The binder covers a helix near the N-terminus of its target, a BrnT family toxin from Pseudomonadota, together with the loop that follows. It is an 84-residue minibinder with four helices.

Target sequence: MKIEFDPLKNAINFAKHGVYFTKASKLDWDAIVIYEDRRIDYSEARYIGYAPLNIRLYYVIFTVRHDAYRIISLRKANDRELERYEKTVKTVH

Starting design: MPKKAKKLKELKEKYVKKFKEDPSEKTFEEFKKEMTEIMVDESEELSEEQEEEVAAVLKELLKEIGELLPDSFKETRKEFGVDQ

The target helix presents a largely nonpolar face made of Pro7, Leu8, Ala11, Ile12, Phe14 and Ala15, with Lys9 and Lys16 alongside and Tyr20 in the loop beyond. Every structure and effect described here is computed, not measured.

## Position 32

Lysine 32 to leucine changes a residue on binder helix 2 that lies against the target's Leu8. The prediction: a far worse binder. The model no longer places the binder with confidence. Leucine looks like a natural partner for Leu8, so the contacts offer no explanation, though lysine's long, unbranched stem may fit where a branched side chain cannot.

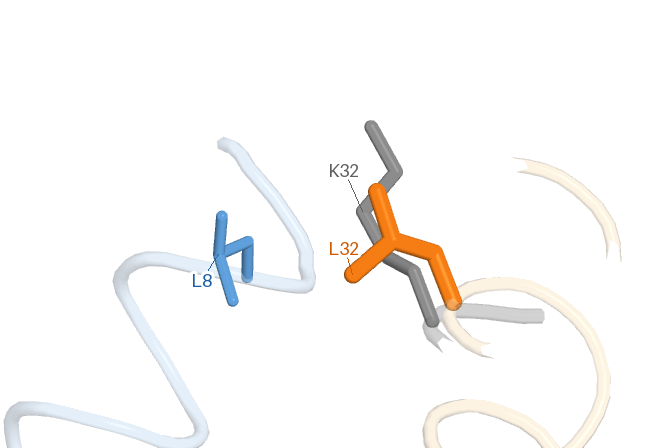
Binder lysine 32 to leucine beside target Leu8, with the old side chain gray, the new one orange and the target blue. Only one of the repeated predictions is pictured each time, with dashes for its possible hydrogen bonds; some don't hold up in repeat predictions, and the text doesn't count them.

## Alanine at 79

On binder helix 4, Glu79 forms a salt bridge with the target's Lys9 and rests on Ile12. The glutamate 79 to alanine variant, modelled in complex with the target, is seemingly no different as a binder. Alanine loses the bridge and only grazes Ile12, suggesting that neither contact contributes much.

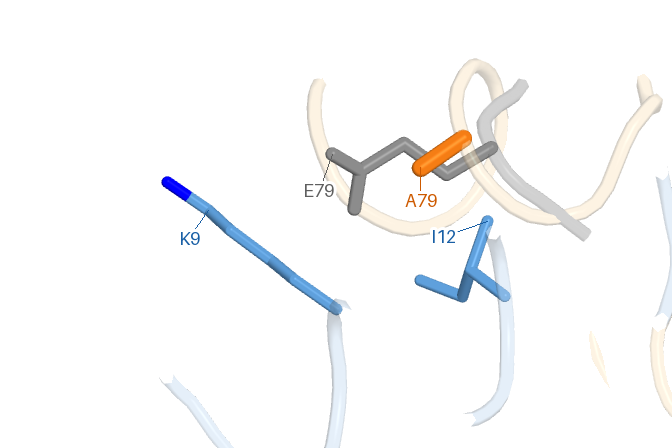
Binder glutamate 79 to alanine, with target Lys9 and Ile12.

## Asparagine at 79

Glutamate 79 to asparagine puts a shorter, neutral side chain by the same two target residues. Predicted affinity turns out about the same. Asparagine just brushes Ile12 and makes no bridge. Exposed ion pairs often gain little over the same charges in water, which may apply here.

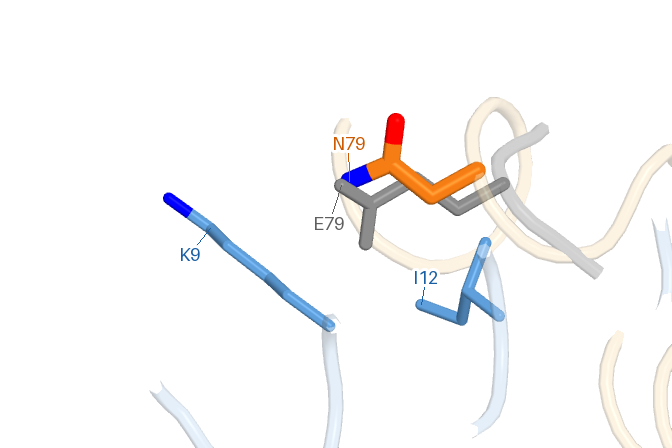
Binder glutamate 79 to asparagine, near target Lys9 and Ile12.

## Glutamine at 79

Glutamate 79 to glutamine keeps the length that reaches the target's Ile12 but removes the charge paired with Lys9. The model classes it as affinity-neutral. Glutamine still rests on Ile12, yet does about as well as alanine, so this packing also seems dispensable.

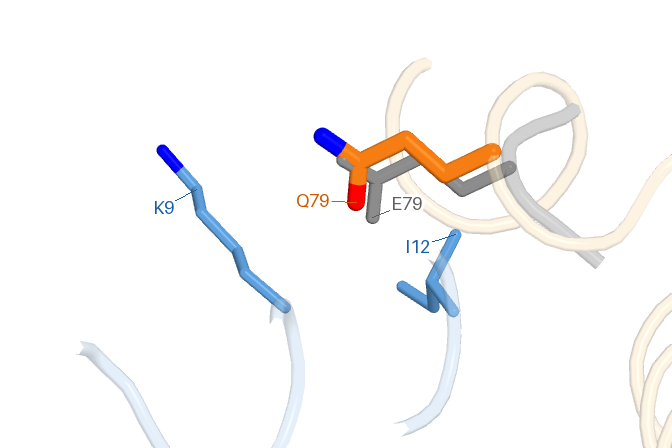
Binder glutamate 79 to glutamine, alongside target Lys9 and Ile12.

## Position 48

Glutamate 48 to aspartate shortens an acid on binder helix 3 that pairs with the target's Lys76. The prediction: essentially no change in binding. Aspartate makes no lasting contact, so this outlying salt bridge appears optional too.

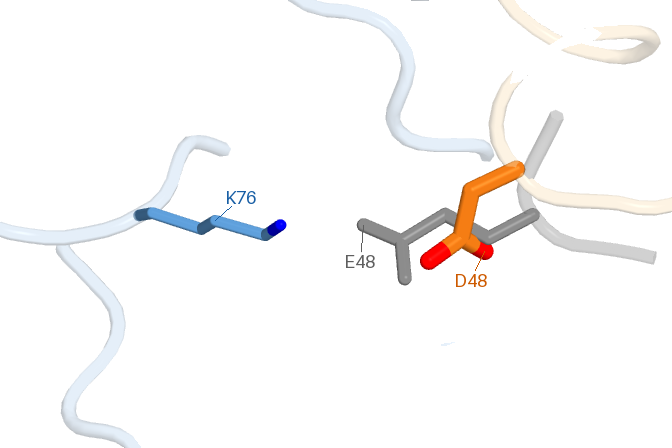
Binder glutamate 48 to aspartate, with target Lys76.

## Positions 42 and 79

Glutamate 42 to valine alters a binder loop residue that hydrogen bonds to the target's Thr22, while glutamate 79 to methionine alters the partner of Lys9 and Ile12. In the modelled complex, this variant seems to bind much as before. Val42 loses touch with the target, and Met79 only skims Leu8 and Ile12. Apparently both polar links can go at once.

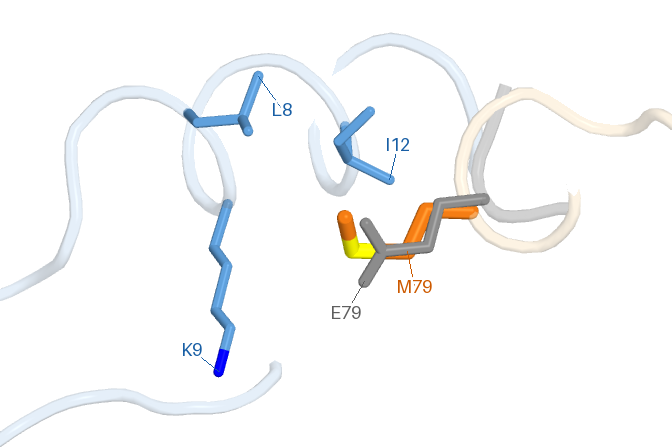
Binder glutamate 79 to methionine, with target Leu8, Lys9 and Ile12.

## Positions 28 and 58

Phenylalanine 28 to leucine, on binder helix 2, comes with leucine 58 to asparagine, on helix 3. The original Phe28 covers the target's Leu8, and Leu58 sits on Ala11 and Ala15. Predicted affinity turns out far lower, and no reliable complex emerges. A smaller residue at 28 could leave a gap, and an amide at 58 would face methyl groups that cannot hydrogen bond. Either could be responsible.

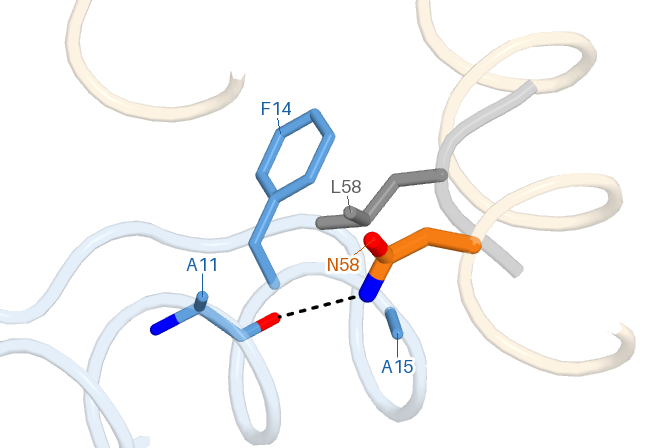
Binder leucine 58 to asparagine, with target Ala11, Phe14 and Ala15.

## Positions 4 and 28

Lysine 4 to leucine replaces a hydrogen bond donor from binder helix 1 to the target's Tyr20, and phenylalanine 28 to tyrosine adds a hydroxyl to the ring against Leu8. The model classes the pair as strongly affinity-reducing. The binder's placement becomes uncertain. A lost hydrogen bond or an awkwardly buried hydroxyl might matter, but this variant cannot separate them.

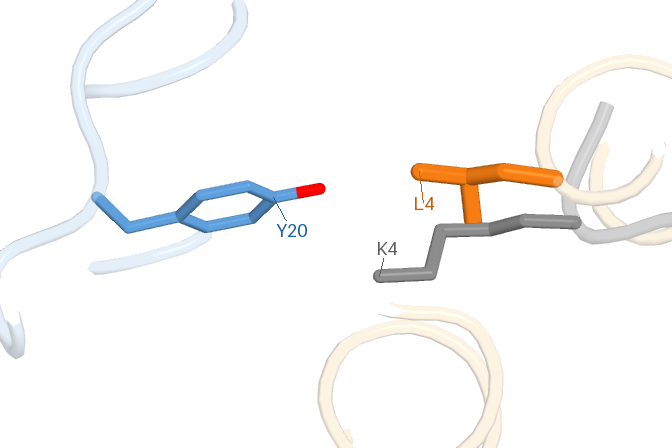
Binder lysine 4 to leucine, beside target Tyr20.

## Positions 21 and 67

Glutamate 21 to lysine and glutamate 67 to lysine reverse two charges on binder helices 1 and 3, neither in regular contact with the target. The prediction: a worse binder. The lysines make no steady contact either, so the interface does not account for this. Altered overall charge or interactions within the binder might.

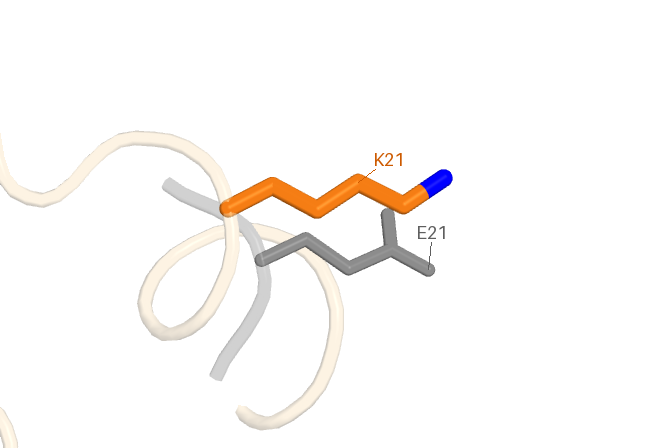
Binder glutamate 21 to lysine, with no target residue close enough to draw.

## Phenylalanine at 58

Leucine 58 to phenylalanine enlarges the binder side chain lying over the target's Ala11 and Ala15. Modelled with the target, this variant is seemingly a far weaker binder, with no dependable docking position. Being hydrophobic is evidently not enough. Alanines let helices approach closely, and the space probably suits leucine better than a rigid ring.

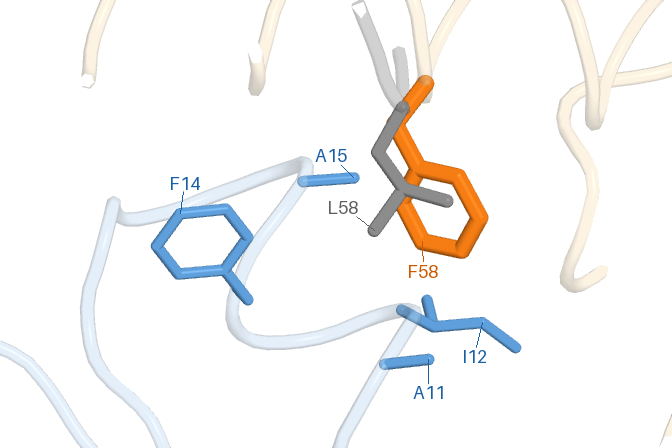
Binder leucine 58 to phenylalanine, among target Ala11, Ile12, Phe14 and Ala15.

## Positions 56 and 60

Alanine 56 to lysine and glutamate 60 to asparagine change two residues on binder helix 3 that do not engage the target. Predicted affinity turns out roughly unchanged. The replacements also stay clear of it, presumably facing solvent.

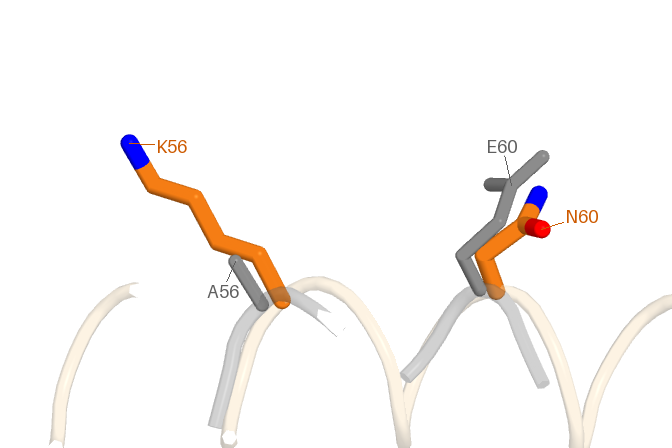
Binder alanine 56 to lysine and glutamate 60 to asparagine, with no target residue near enough to show.

## Positions 32 and 39

Lysine 32 to leucine, next to the target's Leu8, is now paired with methionine 39 to tyrosine. Met39, also on binder helix 2, nestles against the target's Phe14 and Tyr20. The model classes this variant as strongly affinity-reducing and cannot settle on a complex. Leu32 did as much alone, so we learn little about Tyr39.

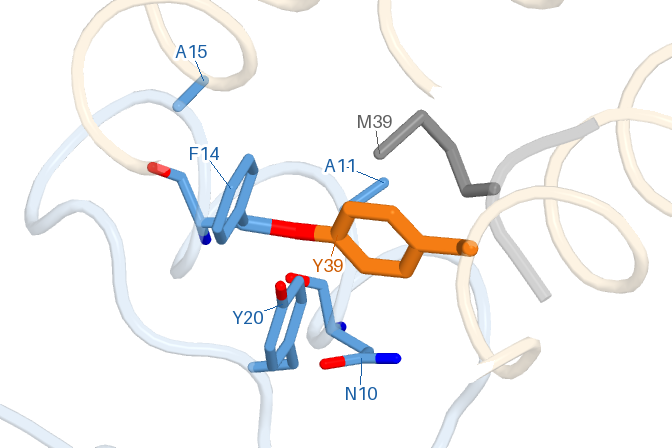
Binder methionine 39 to tyrosine, with target Asn10, Ala11, Phe14, Ala15 and Tyr20.

## Positions 40 and 56

Valine 40 to glutamate, on binder helix 2, accompanies alanine 56 to lysine, on helix 3. Neither original residue holds a contact with the target. The prediction: a better binder. This replaces the starting sequence as the best design so far, and both mutations carry forward.

Glu40 lightly touches the target's Pro7, while Lys56 stays away, so the contacts explain little. Glutamate favors helices more than valine does, which could help. Lys56 appeared earlier in a neutral pair, but neither mutation is tested alone.

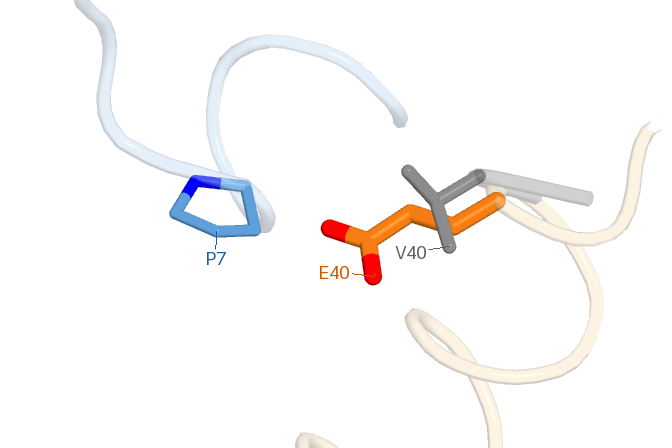
Binder valine 40 to glutamate, near target Pro7.

## Position 4

Lysine 4 to leucine is now made by itself. In the best design so far, the binder's Lys4 only grazes the target's Tyr20. Modelled in complex, the variant is seemingly a weaker binder.

Leu4 grazes Tyr20 too, and the binder's Met39 gains a contact with target Ala11, but the hydrogen bond from binder Glu51 to Tyr20 disappears. The cost may therefore be indirect, through a disturbed polar arrangement around the tyrosine.

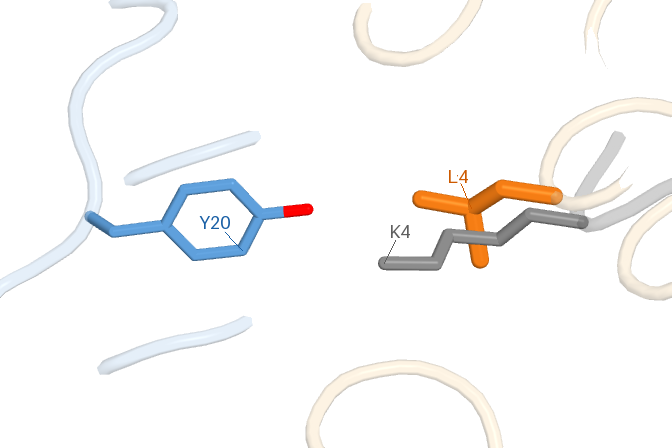
Binder lysine 4 to leucine, with target Tyr20.

## Positions 59 and 79

Lysine 59 to leucine changes a residue on binder helix 3 that just reaches the target's Ala15. With it comes glutamate 79 to alanine, at the position facing Lys9 and Ile12. Predicted affinity turns out far lower.

Leu59 sits more fully on Ala15 and Ala79 skims target Ile12 and Lys16, but the bridge to Lys9 is gone, as is the binder's Glu51 hydrogen bond to Tyr20. Ala79 was harmless in the starting design, which casts suspicion on Leu59 without isolating it. Extra nonpolar contact clearly guarantees nothing.

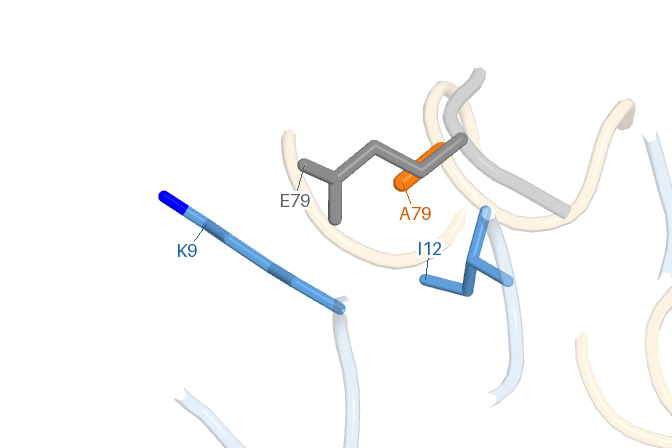
Binder glutamate 79 to alanine, beside target Lys9 and Ile12.

## Position 55

Alanine 55 to arginine greatly lengthens a side chain on binder helix 3 that rests on the target's Phe14. The model classes it as affinity-enhancing. It becomes the best design so far, and Arg55 carries forward.

Arginine lies across target Phe14 and Ala15 and hydrogen bonds to the Ala15 backbone. Carbonyls near a helix's C-terminal end often have room for another donor, so this combination of packing and capping plausibly explains the gain. The binder's Glu40 and Lys59 also settle onto Pro7 and Ala15 respectively, while its Val54 leaves Phe14.

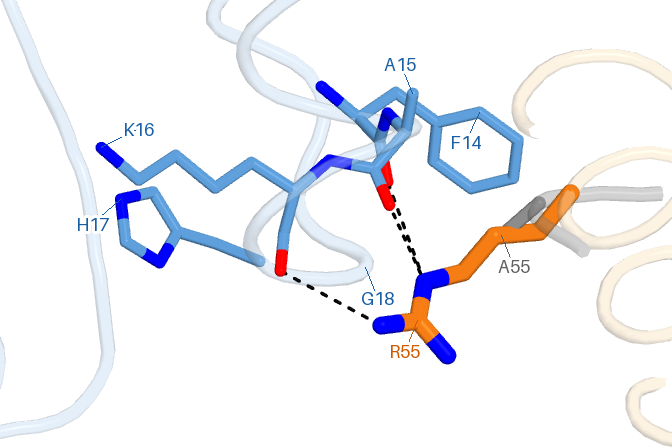
Binder arginine in place of alanine 55, with target Phe14, Ala15, Lys16, His17 and Gly18.

## Positions 55 and 58

Arginine 55 to lysine changes the binder residue that spans target Phe14 and Ala15 and bonds to the backbone, while leucine 58 to glutamate changes the one over Ala11 and Ala15. The prediction: a far worse binder. No trustworthy arrangement is found. Burying a carboxylate against alanines is probably costly, but lysine's share of the loss cannot be separated out.

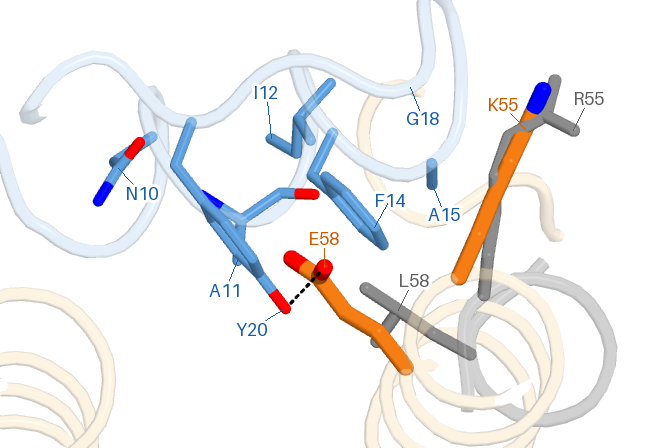
Binder arginine 55 to lysine and leucine 58 to glutamate, with target Asn10, Ala11, Ile12, Phe14, Ala15, Gly18 and Tyr20.

## Arginine at 58

Leucine 58 to arginine brings a long, positive side chain to the binder position covering target Ala11 and Ala15. The modelled variant is seemingly a far weaker binder, again without a well-defined complex. Together with the asparagine, phenylalanine and glutamate variants, this suggests a snug, nonpolar site that tolerates neither polarity nor extra bulk.

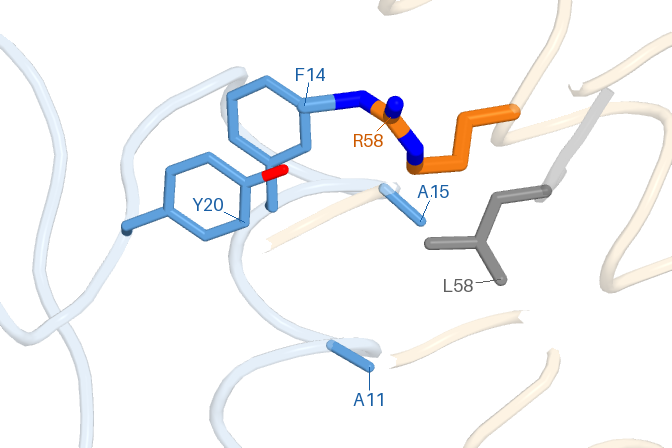
Binder leucine 58 to arginine, with target Ala11, Phe14, Ala15 and Tyr20.

## What the target wants

The best design overall combines valine 40 to glutamate, alanine 55 to arginine and alanine 56 to lysine. It is predicted to bind far better than the starting design, with a confidently modelled interface.

Final design: MPKKAKKLKELKEKYVKKFKEDPSEKTFEEFKKEMTEIMEDESEELSEEQEEEVRKVLKELLKEIGELLPDSFKETRKEFGVDQ

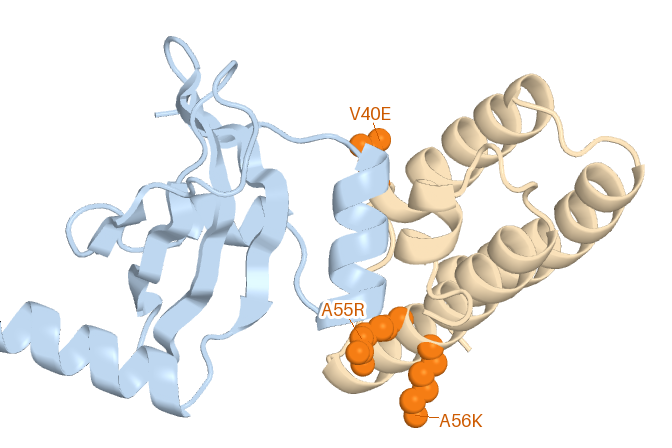
The final complex, with the target pale blue, the binder pale orange and the side chains that differ from the start as orange spheres.

The predictions favor a closely fitted nonpolar cover for the target helix. The clearest requirement is leucine at binder position 58, over Ala11 and Ala15. Target Leu8 is best served by keeping Lys32 and probably Phe28, though Phe28 is only ever changed in pairs. The binder's Met35 on Ala11, Thr36 on Pro7, Met39 on Phe14 and Tyr20, Leu62 on Ile12, and Phe80 on Leu8 and Ile12 complete the cover, but their individual importance is untested.

At the rim, the predictions favor long, polar binder side chains: Arg55 packing on target Phe14 and bonding to the Ala15 backbone, Glu51 bonding to Tyr20, and Glu40, introduced with Lys56, against Pro7. The polar contacts from binder positions 42, 48 and 79 appear dispensable. What the predictions discourage is charge or bulk at 58, reversing the charges at 21 and 67 together, and trading interface lysines for leucine, as seen directly at 4 and 32 and suspected at 59.